# Nanobody mutations against a KATNIP domain-containing protein

The target is a KATNIP domain-containing protein from Neoptera.

Target sequence: MLDLEIVPERSLGCDAWEFVLGMHFSQSVAIIQSQVGTIRGVQVLYSDQNPLSVDLVINMPQDGIRLIFDPVAQRLKVIEIYNMKLVKLRYR

Starting nanobody, numbered sequentially: QVQLVESGGGVVQTGDSLMLSCTVSGHISSDASIGWFRQTPRKQREFVAAIFWESDIEIYGNSVKGRFTVSRDNAKNMVYLRMNSLKPEDTAVYFCAVNDGRGFGRFSEKDFIYWGQGTQVTVSS

The predicted pose of the binder on its target:
């Protein structure tokens, strides 16, 4: 189970890594790839037919976390925690 | 140079499952993704699913999420597409394709450089 710090309106992460609002999709993927064995079961939703109008989404279902990216810039605009039972959260 | 060979296509009935295989040979960059597209007559190739070659991050098109699963076995140089709950609308030629990593975060037909010959999947009503 991940143990993460919420920085309201800014980020979600730990001492080793951080998902920051405004970060590019490639940076977020790089973090996930570096955390093999810790962050698993990751799925990306991509719209081939409407790639500039449908949000690019990284779903972390084992952690109840969803990263939502602007489809044009591919920059993180929403960090959604949709199942708080799957992650340990601390406020800063 | 990358070569791709698809297999596992065939004729099945609505509600059936089918697994496609793609044998990959040649040099694959660490940033590459290998994916599946499908094409019906007179339509552009539609993105189905992909997986990063060096990680287990799976990418799905909206029309197949929840029904199809992509996976890889790098030891065998294989990528798979498991298709469940098949519908007549899934009837198409399925192609395996490689993205060279340049279109990172983009999975449209133009972002994939190497293509297999395709395998026909036909779903009877």
């Amino acid at each position: 189970m991940l143990d993460l710090e919420i920085v309201p309106e800014r980020s979600l992460g730990c001492d080793a890594w951080e998902f920051v609002l405004g970060m590019h999709f490639s940076q977020s993927v790089a973090i996930i790839q570096s955390q093999v064995g810790t962050i698993r079961g990751v799925q990306v939703l991509y719209s081939d037919q409407n790639p500039l109008s449908v949000d690019l989404v990284i779903n972390m279902p084992q952690d109840g976390i969803r990263l939502i990216f602007d489809p044009v810039a591919q920059r993180l605009k929403v960090i959604e925690i949709y199942n708080m039972k799957l992650v340990k959260l601390r406020y800063r | 140079q990358v070569q791709l060979v698809e297999s596992g296509g065939g004729v099945v009935q609505t509600g059936d499952s089918l697994m496609l295989s793609c044998t990959v040979s040649g040099h694959i960059s660490s940033d590459a993704s290998i994916g599946w597209f499908r094409q019906t007559p007179r339509k552009q190739r539609e993105f189905v699913a992909a997986i990063f070659w060096e990680s287990d991050i799976e990418i799905y098109g909206n029309s197949v999420k929840g029904r199809f699963t992509v996976s890889r076995d790098n030891a065998k140089n294989m990528v798979y597409l498991r298709m469940n709950s098949l519908k007549p609308e899934d009837t198409a030629v399925y192609f395996c394709a490689v993205n060279d990593g340049r279109g990172f975060g983009r999975f449209s037909e133009k972002d994939f450089i190497y293509w297999g010959q395709g395998t026909q999947v036909t779903v009877s009503s």

All structures and binding effects here are model predictions, not experimental findings.

## CDR2 against the target's helix and strand

Trial 1. Binder F52, in CDR2, rests against V29 on the target's helical face. Is F52->L a predicted gain or loss over the starting design, our first baseline?

Result: Seemingly a large loss. Leucine meets target Q33 instead, and the hydrogen bond from binder S108 to target Y46 disappears. The ring probably covers V29 better than a smaller side chain can.

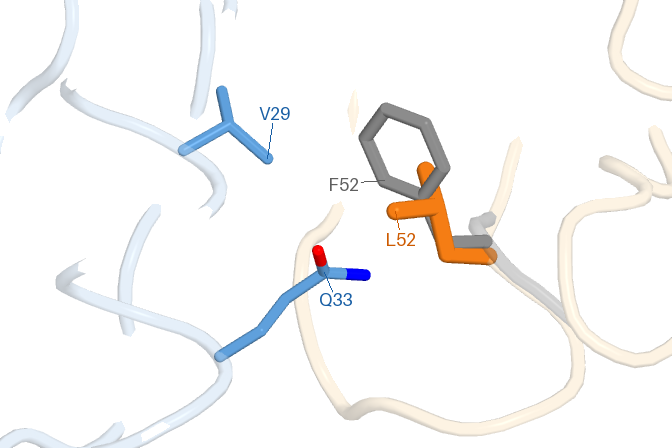
F52->L beside target V29 and Q33, with the old side chain gray, the new one orange and target residues blue. Each close-up shows one of several predicted models, with close polar atoms joined by dashes; the text follows the consensus of the predictions, so the two can differ.

Trial 2. Binder I59, in CDR2, sits against V44 on a target strand. How does predicted affinity change with I59->Y?

Result: It falls sharply, and the variant cannot be placed reliably on the target. Tyrosine may be too bulky here.

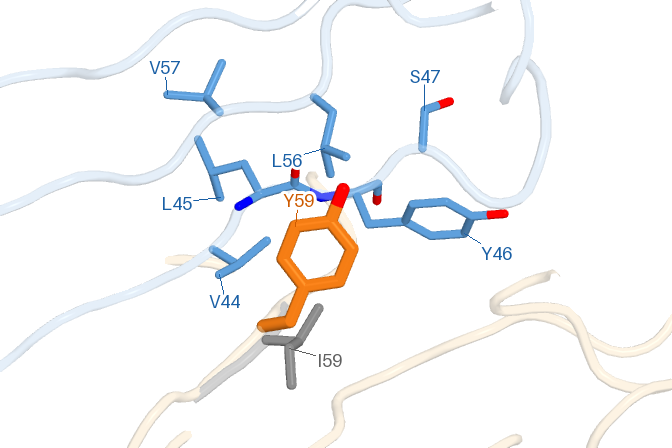
I59->Y, overlaid on the baseline pose, near target V44, Y46 and L56.

Trial 3. Binder E58, in CDR2, pairs backbone to backbone with target V42 and V44. How does E58->L rate for predicted binding?

Result: Very harmful, most likely. The pairing survives and binder I57 even gains contact with target V29, so the contacts do not explain the drop.

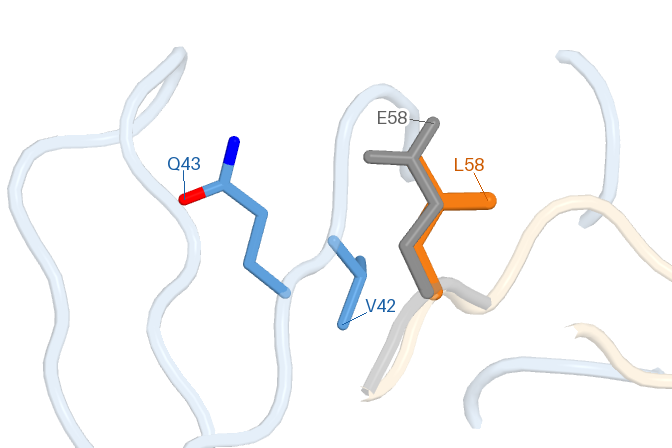
E58->L beside target V42 and Q43.

Trial 4. Would I59->P, replacing the isoleucine against target V44, make a stronger or weaker binder?

Result: Much weaker, by prediction, with no dependable placement. Proline's constrained backbone plausibly disrupts the strand pairing made by its binder neighbours E58 and Y60.

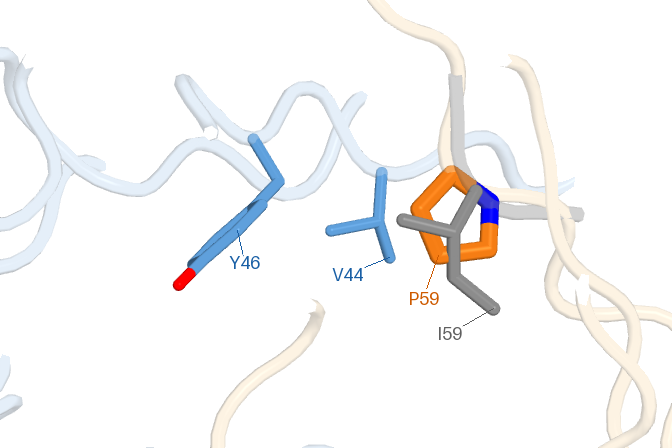
I59->P, overlaid on the baseline pose, near target V44 and Y46.

## The loops beside the helical face

Trial 5. Binder F104, in CDR3, lies against target S26 and V29. Is the F104->T variant predicted to bind more strongly?

Result: Yes, it appears to, and it becomes the baseline. T104 gives up those contacts and hydrogen-bonds to target Q74 through its backbone. Binder R106 now also touches Q74, and binder I57 reaches V29. Removing the ring may let CDR3 settle toward Q74.

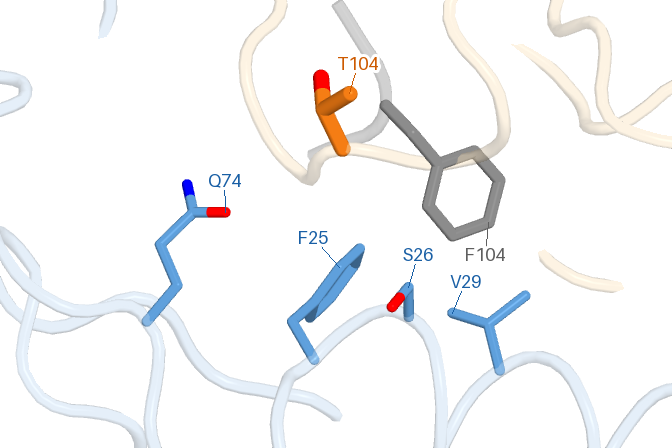
F104->T among target F25, S26, V29 and Q74.

Trial 6. Binder E54, in CDR2, only grazes target Q33. Is E54->L a predicted gain or loss?

Result: Seemingly a wash, so the baseline stays. Leucine is just as remote from Q33, which suggests that this position contributes little.

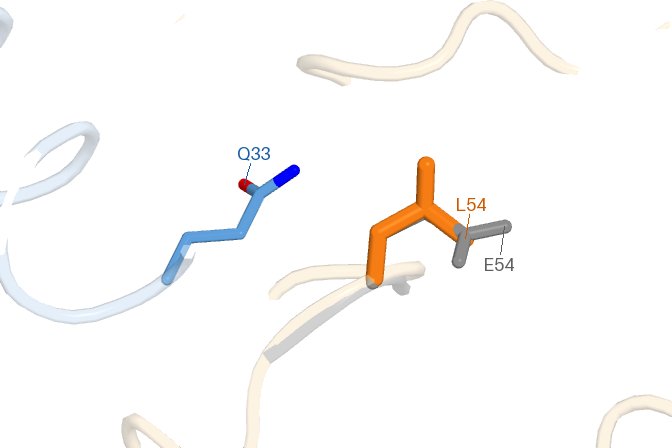
E54->L near target Q33.

## The CDR2 strand and its neighbours

Trial 7. Binder E58 still pairs with the backbone of target V42 and V44. What does E58->L do to predicted affinity now that T104 is present?

Result: It falls. The pairing again holds, though binder framework residue Y60 loses contact with target Q43. A polar side chain may suit this spot better, but the contacts offer no cause common to both leucine trials.

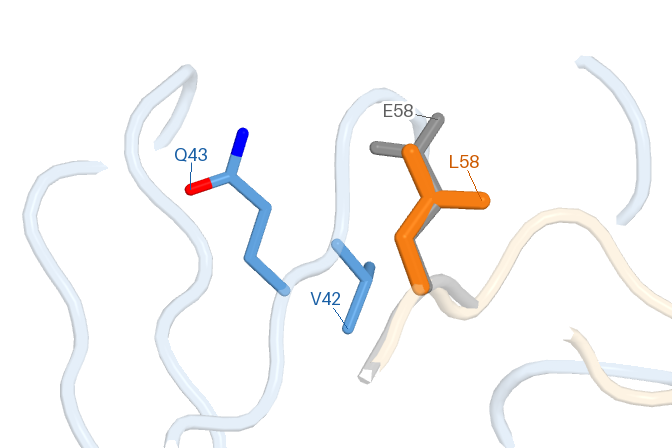
E58->L in the T104 background, beside target V42 and Q43.

Trial 8. How does I59->G, which removes the binder side chain resting on target V44, rate for predicted binding?

Result: Very harmful, most likely. Glycine hardly reaches V44, and binder Y60 loses both its Q43 contact and its backbone pairing with target Y46. New contacts from binder D56 to target R40 and G41 do not compensate. Isoleucine probably supplies hydrophobic contact and steadies the strand.

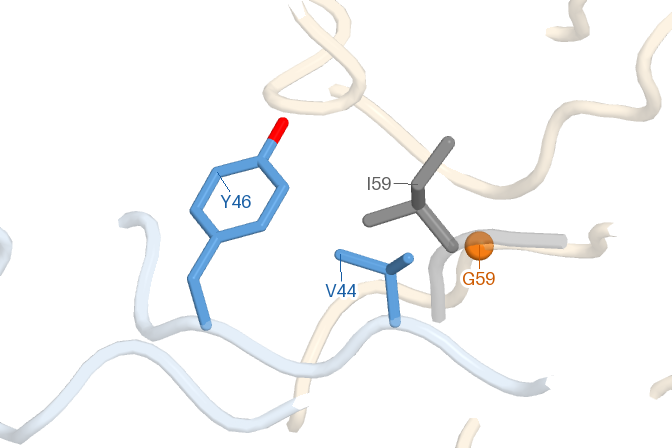
I59->G near target V44 and Y46.

Trial 9. Binder F52 still leans on target V29. Would F52->L make the current baseline a stronger or weaker binder?

Result: Weaker, by prediction. Leucine again meets target Q33, and binder I57 also leaves V29. Uncovering that hydrophobic residue is the likely cost.

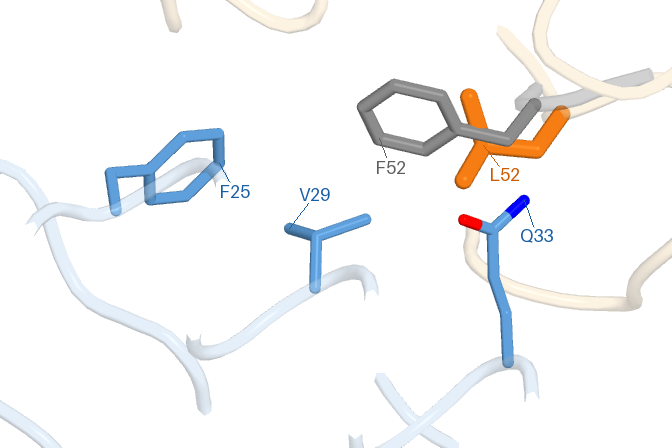
F52->L in the T104 background, near target F25, V29 and Q33.

## Around target Y46, Q33 and V44

Trial 10. Binder F107, in CDR3, nestles against target Y46 and hydrogen-bonds to it through its own backbone. Is the F107->M variant predicted to bind more strongly?

Result: No, it appears to bind far more weakly. Methionine still touches Y46, but the hydrogen bond goes, as do those from binder S108 to Y46 and from binder F47 to target D48. A rigid ring may hold this region in place better than a flexible chain.

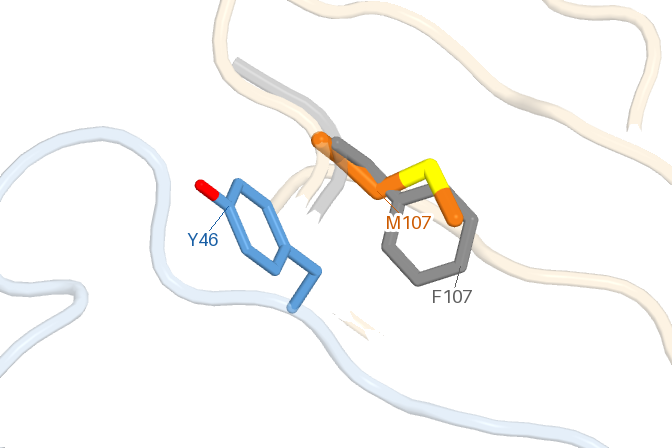
F107->M beside target Y46.

Trial 11. Binder S55, in CDR2, touches target Q33. Is S55->Q a predicted gain or loss?

Result: Seemingly a large loss. Glutamine also touches Q33, so the contacts leave this unexplained. Space may simply be limited.

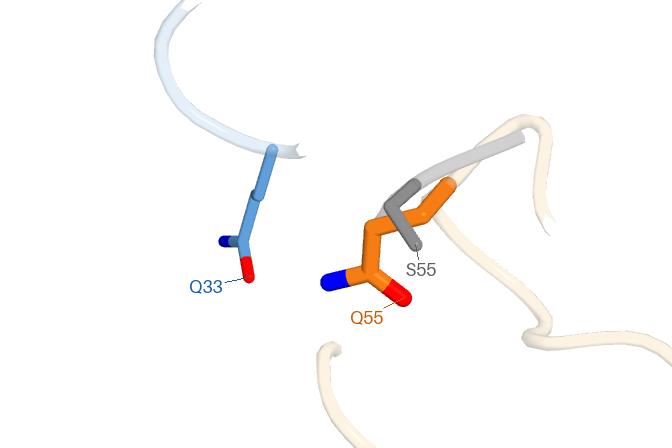
S55->Q beside target Q33.

Trial 12. Binder S108, in CDR3, hydrogen-bonds to target Y46 and D48. How does predicted affinity respond to S108->G?

Result: It holds steady, and the baseline is unchanged. Glycine only skims both residues, and binder I57 slips off target V29. The serine's bonds seem dispensable, perhaps because water can replace them.

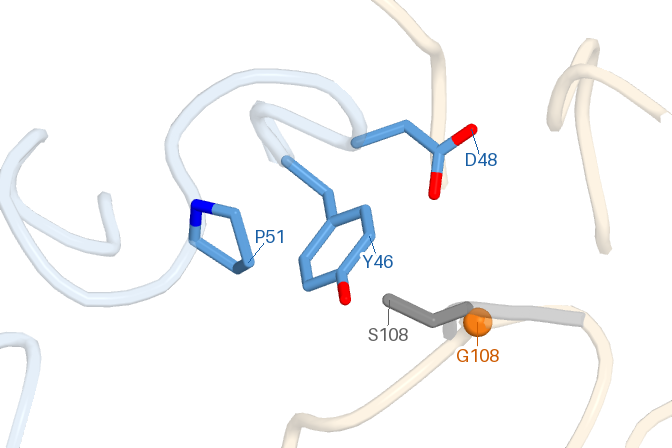
S108->G near target Y46, D48 and P51.

Trial 13. How does I59->Q, putting an amide where the binder's isoleucine meets target V44, rate for predicted binding?

Result: Very harmful, most likely, and no trustworthy complex emerges. A polar side chain is probably a poor partner for valine.

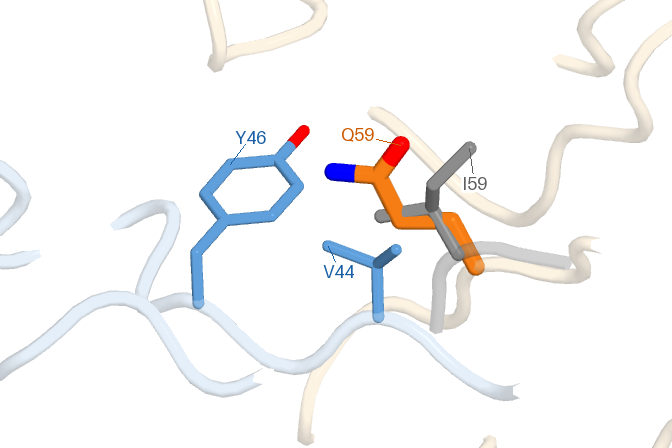
I59->Q, overlaid on the baseline pose, near target V44 and Y46.

Trial 14. Would I59->L, swapping the binder residue against target V44 for its isomer, make a stronger or weaker binder?

Result: Much weaker, by prediction. Leucine keeps the V44 contact, but binder Y60 loses its backbone pairing with target Y46. Hydrophobicity alone seems insufficient. Isoleucine branches next to the backbone, a strand-favoring shape that all its tested replacements lack.

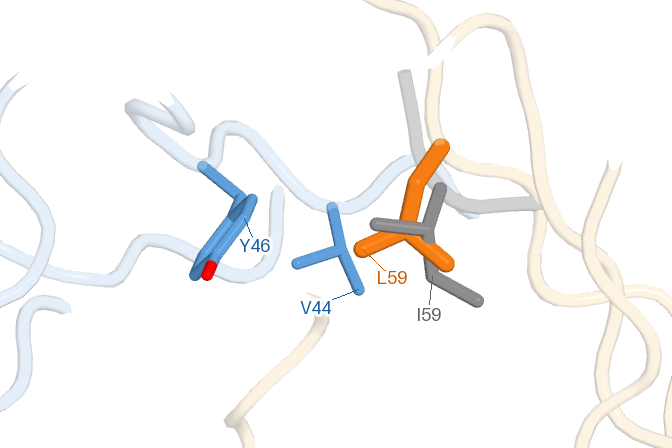
I59->L near target V44 and Y46.

## Near target F25 and V29

Trial 15. Binder G103, in CDR3, lightly brushes target F25 and S26. Is the G103->D variant predicted to bind more strongly?

Result: Yes, it appears to, and it becomes the baseline, keeping T104. Aspartate only grazes target Q74, and binder I57 loses V29, so the contacts do not account for the gain. Replacing glycine may stiffen the loop in a useful shape.

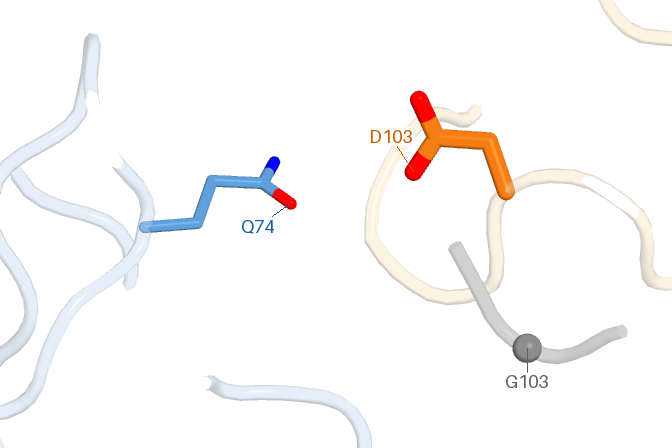
G103->D near target Q74, with the old binder overlaid on the new pose.

Trial 16. Binder F52 remains against target V29. Is F52->D a predicted gain or loss?

Result: Seemingly a large loss. Aspartate hydrogen-bonds to target Q33, and binder D56 and N62 gain contacts. However, binder R106 and S108 lose hydrogen bonds to target V72 and Y46, respectively. As with leucine, trading V29 for Q33 appears costly.

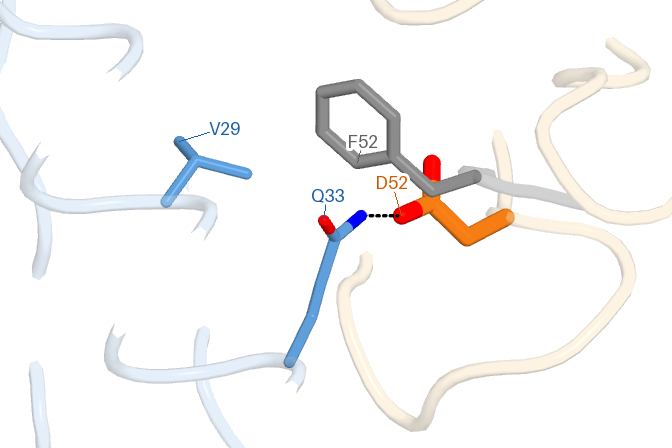
F52->D beside target V29 and Q33.

## What the target wants

The best design carries F104->T and G103->D. It is predicted to bind better than the start, with a confidently modelled interface.

Final sequence: QVQLVESGGGVVQTGDSLMLSCTVSGHISSDASIGWFRQTPRKQREFVAAIFWESDIEIYGNSVKGRFTVSRDNAKNMVYLRMNSLKPEDTAVYFCAVNDGRDTGRFSEKDFIYWGQGTQVTVSS

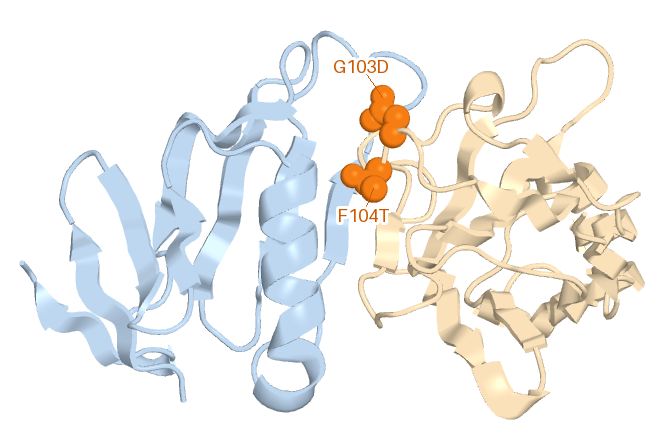
The final complex, with the target pale blue, the binder pale orange and the mutated side chains as orange spheres.

The predictions favor a binder that pairs backbones with target V42, V44 and Y46, here through E58 and Y60. Keep isoleucine at binder position 59, against V44, where even leucine fares badly. Keep phenylalanine at 52 for target V29 and at 107 for target Y46. Binder I57 against target I32 and V42, and framework F47 and K65 against target D48 and L45 respectively, also line the interface but are untested.

In CDR3, the predictions favor small, polar threonine at 104 with aspartate at 103, while binder G105 and R106 engage target Q74. Binder positions 54 and 108 tolerate the mutations tried. The models argue against leucine for E58, glutamine for S55, and giving up either the F52 or F107 ring, even in exchange for a hydrogen bond at 52.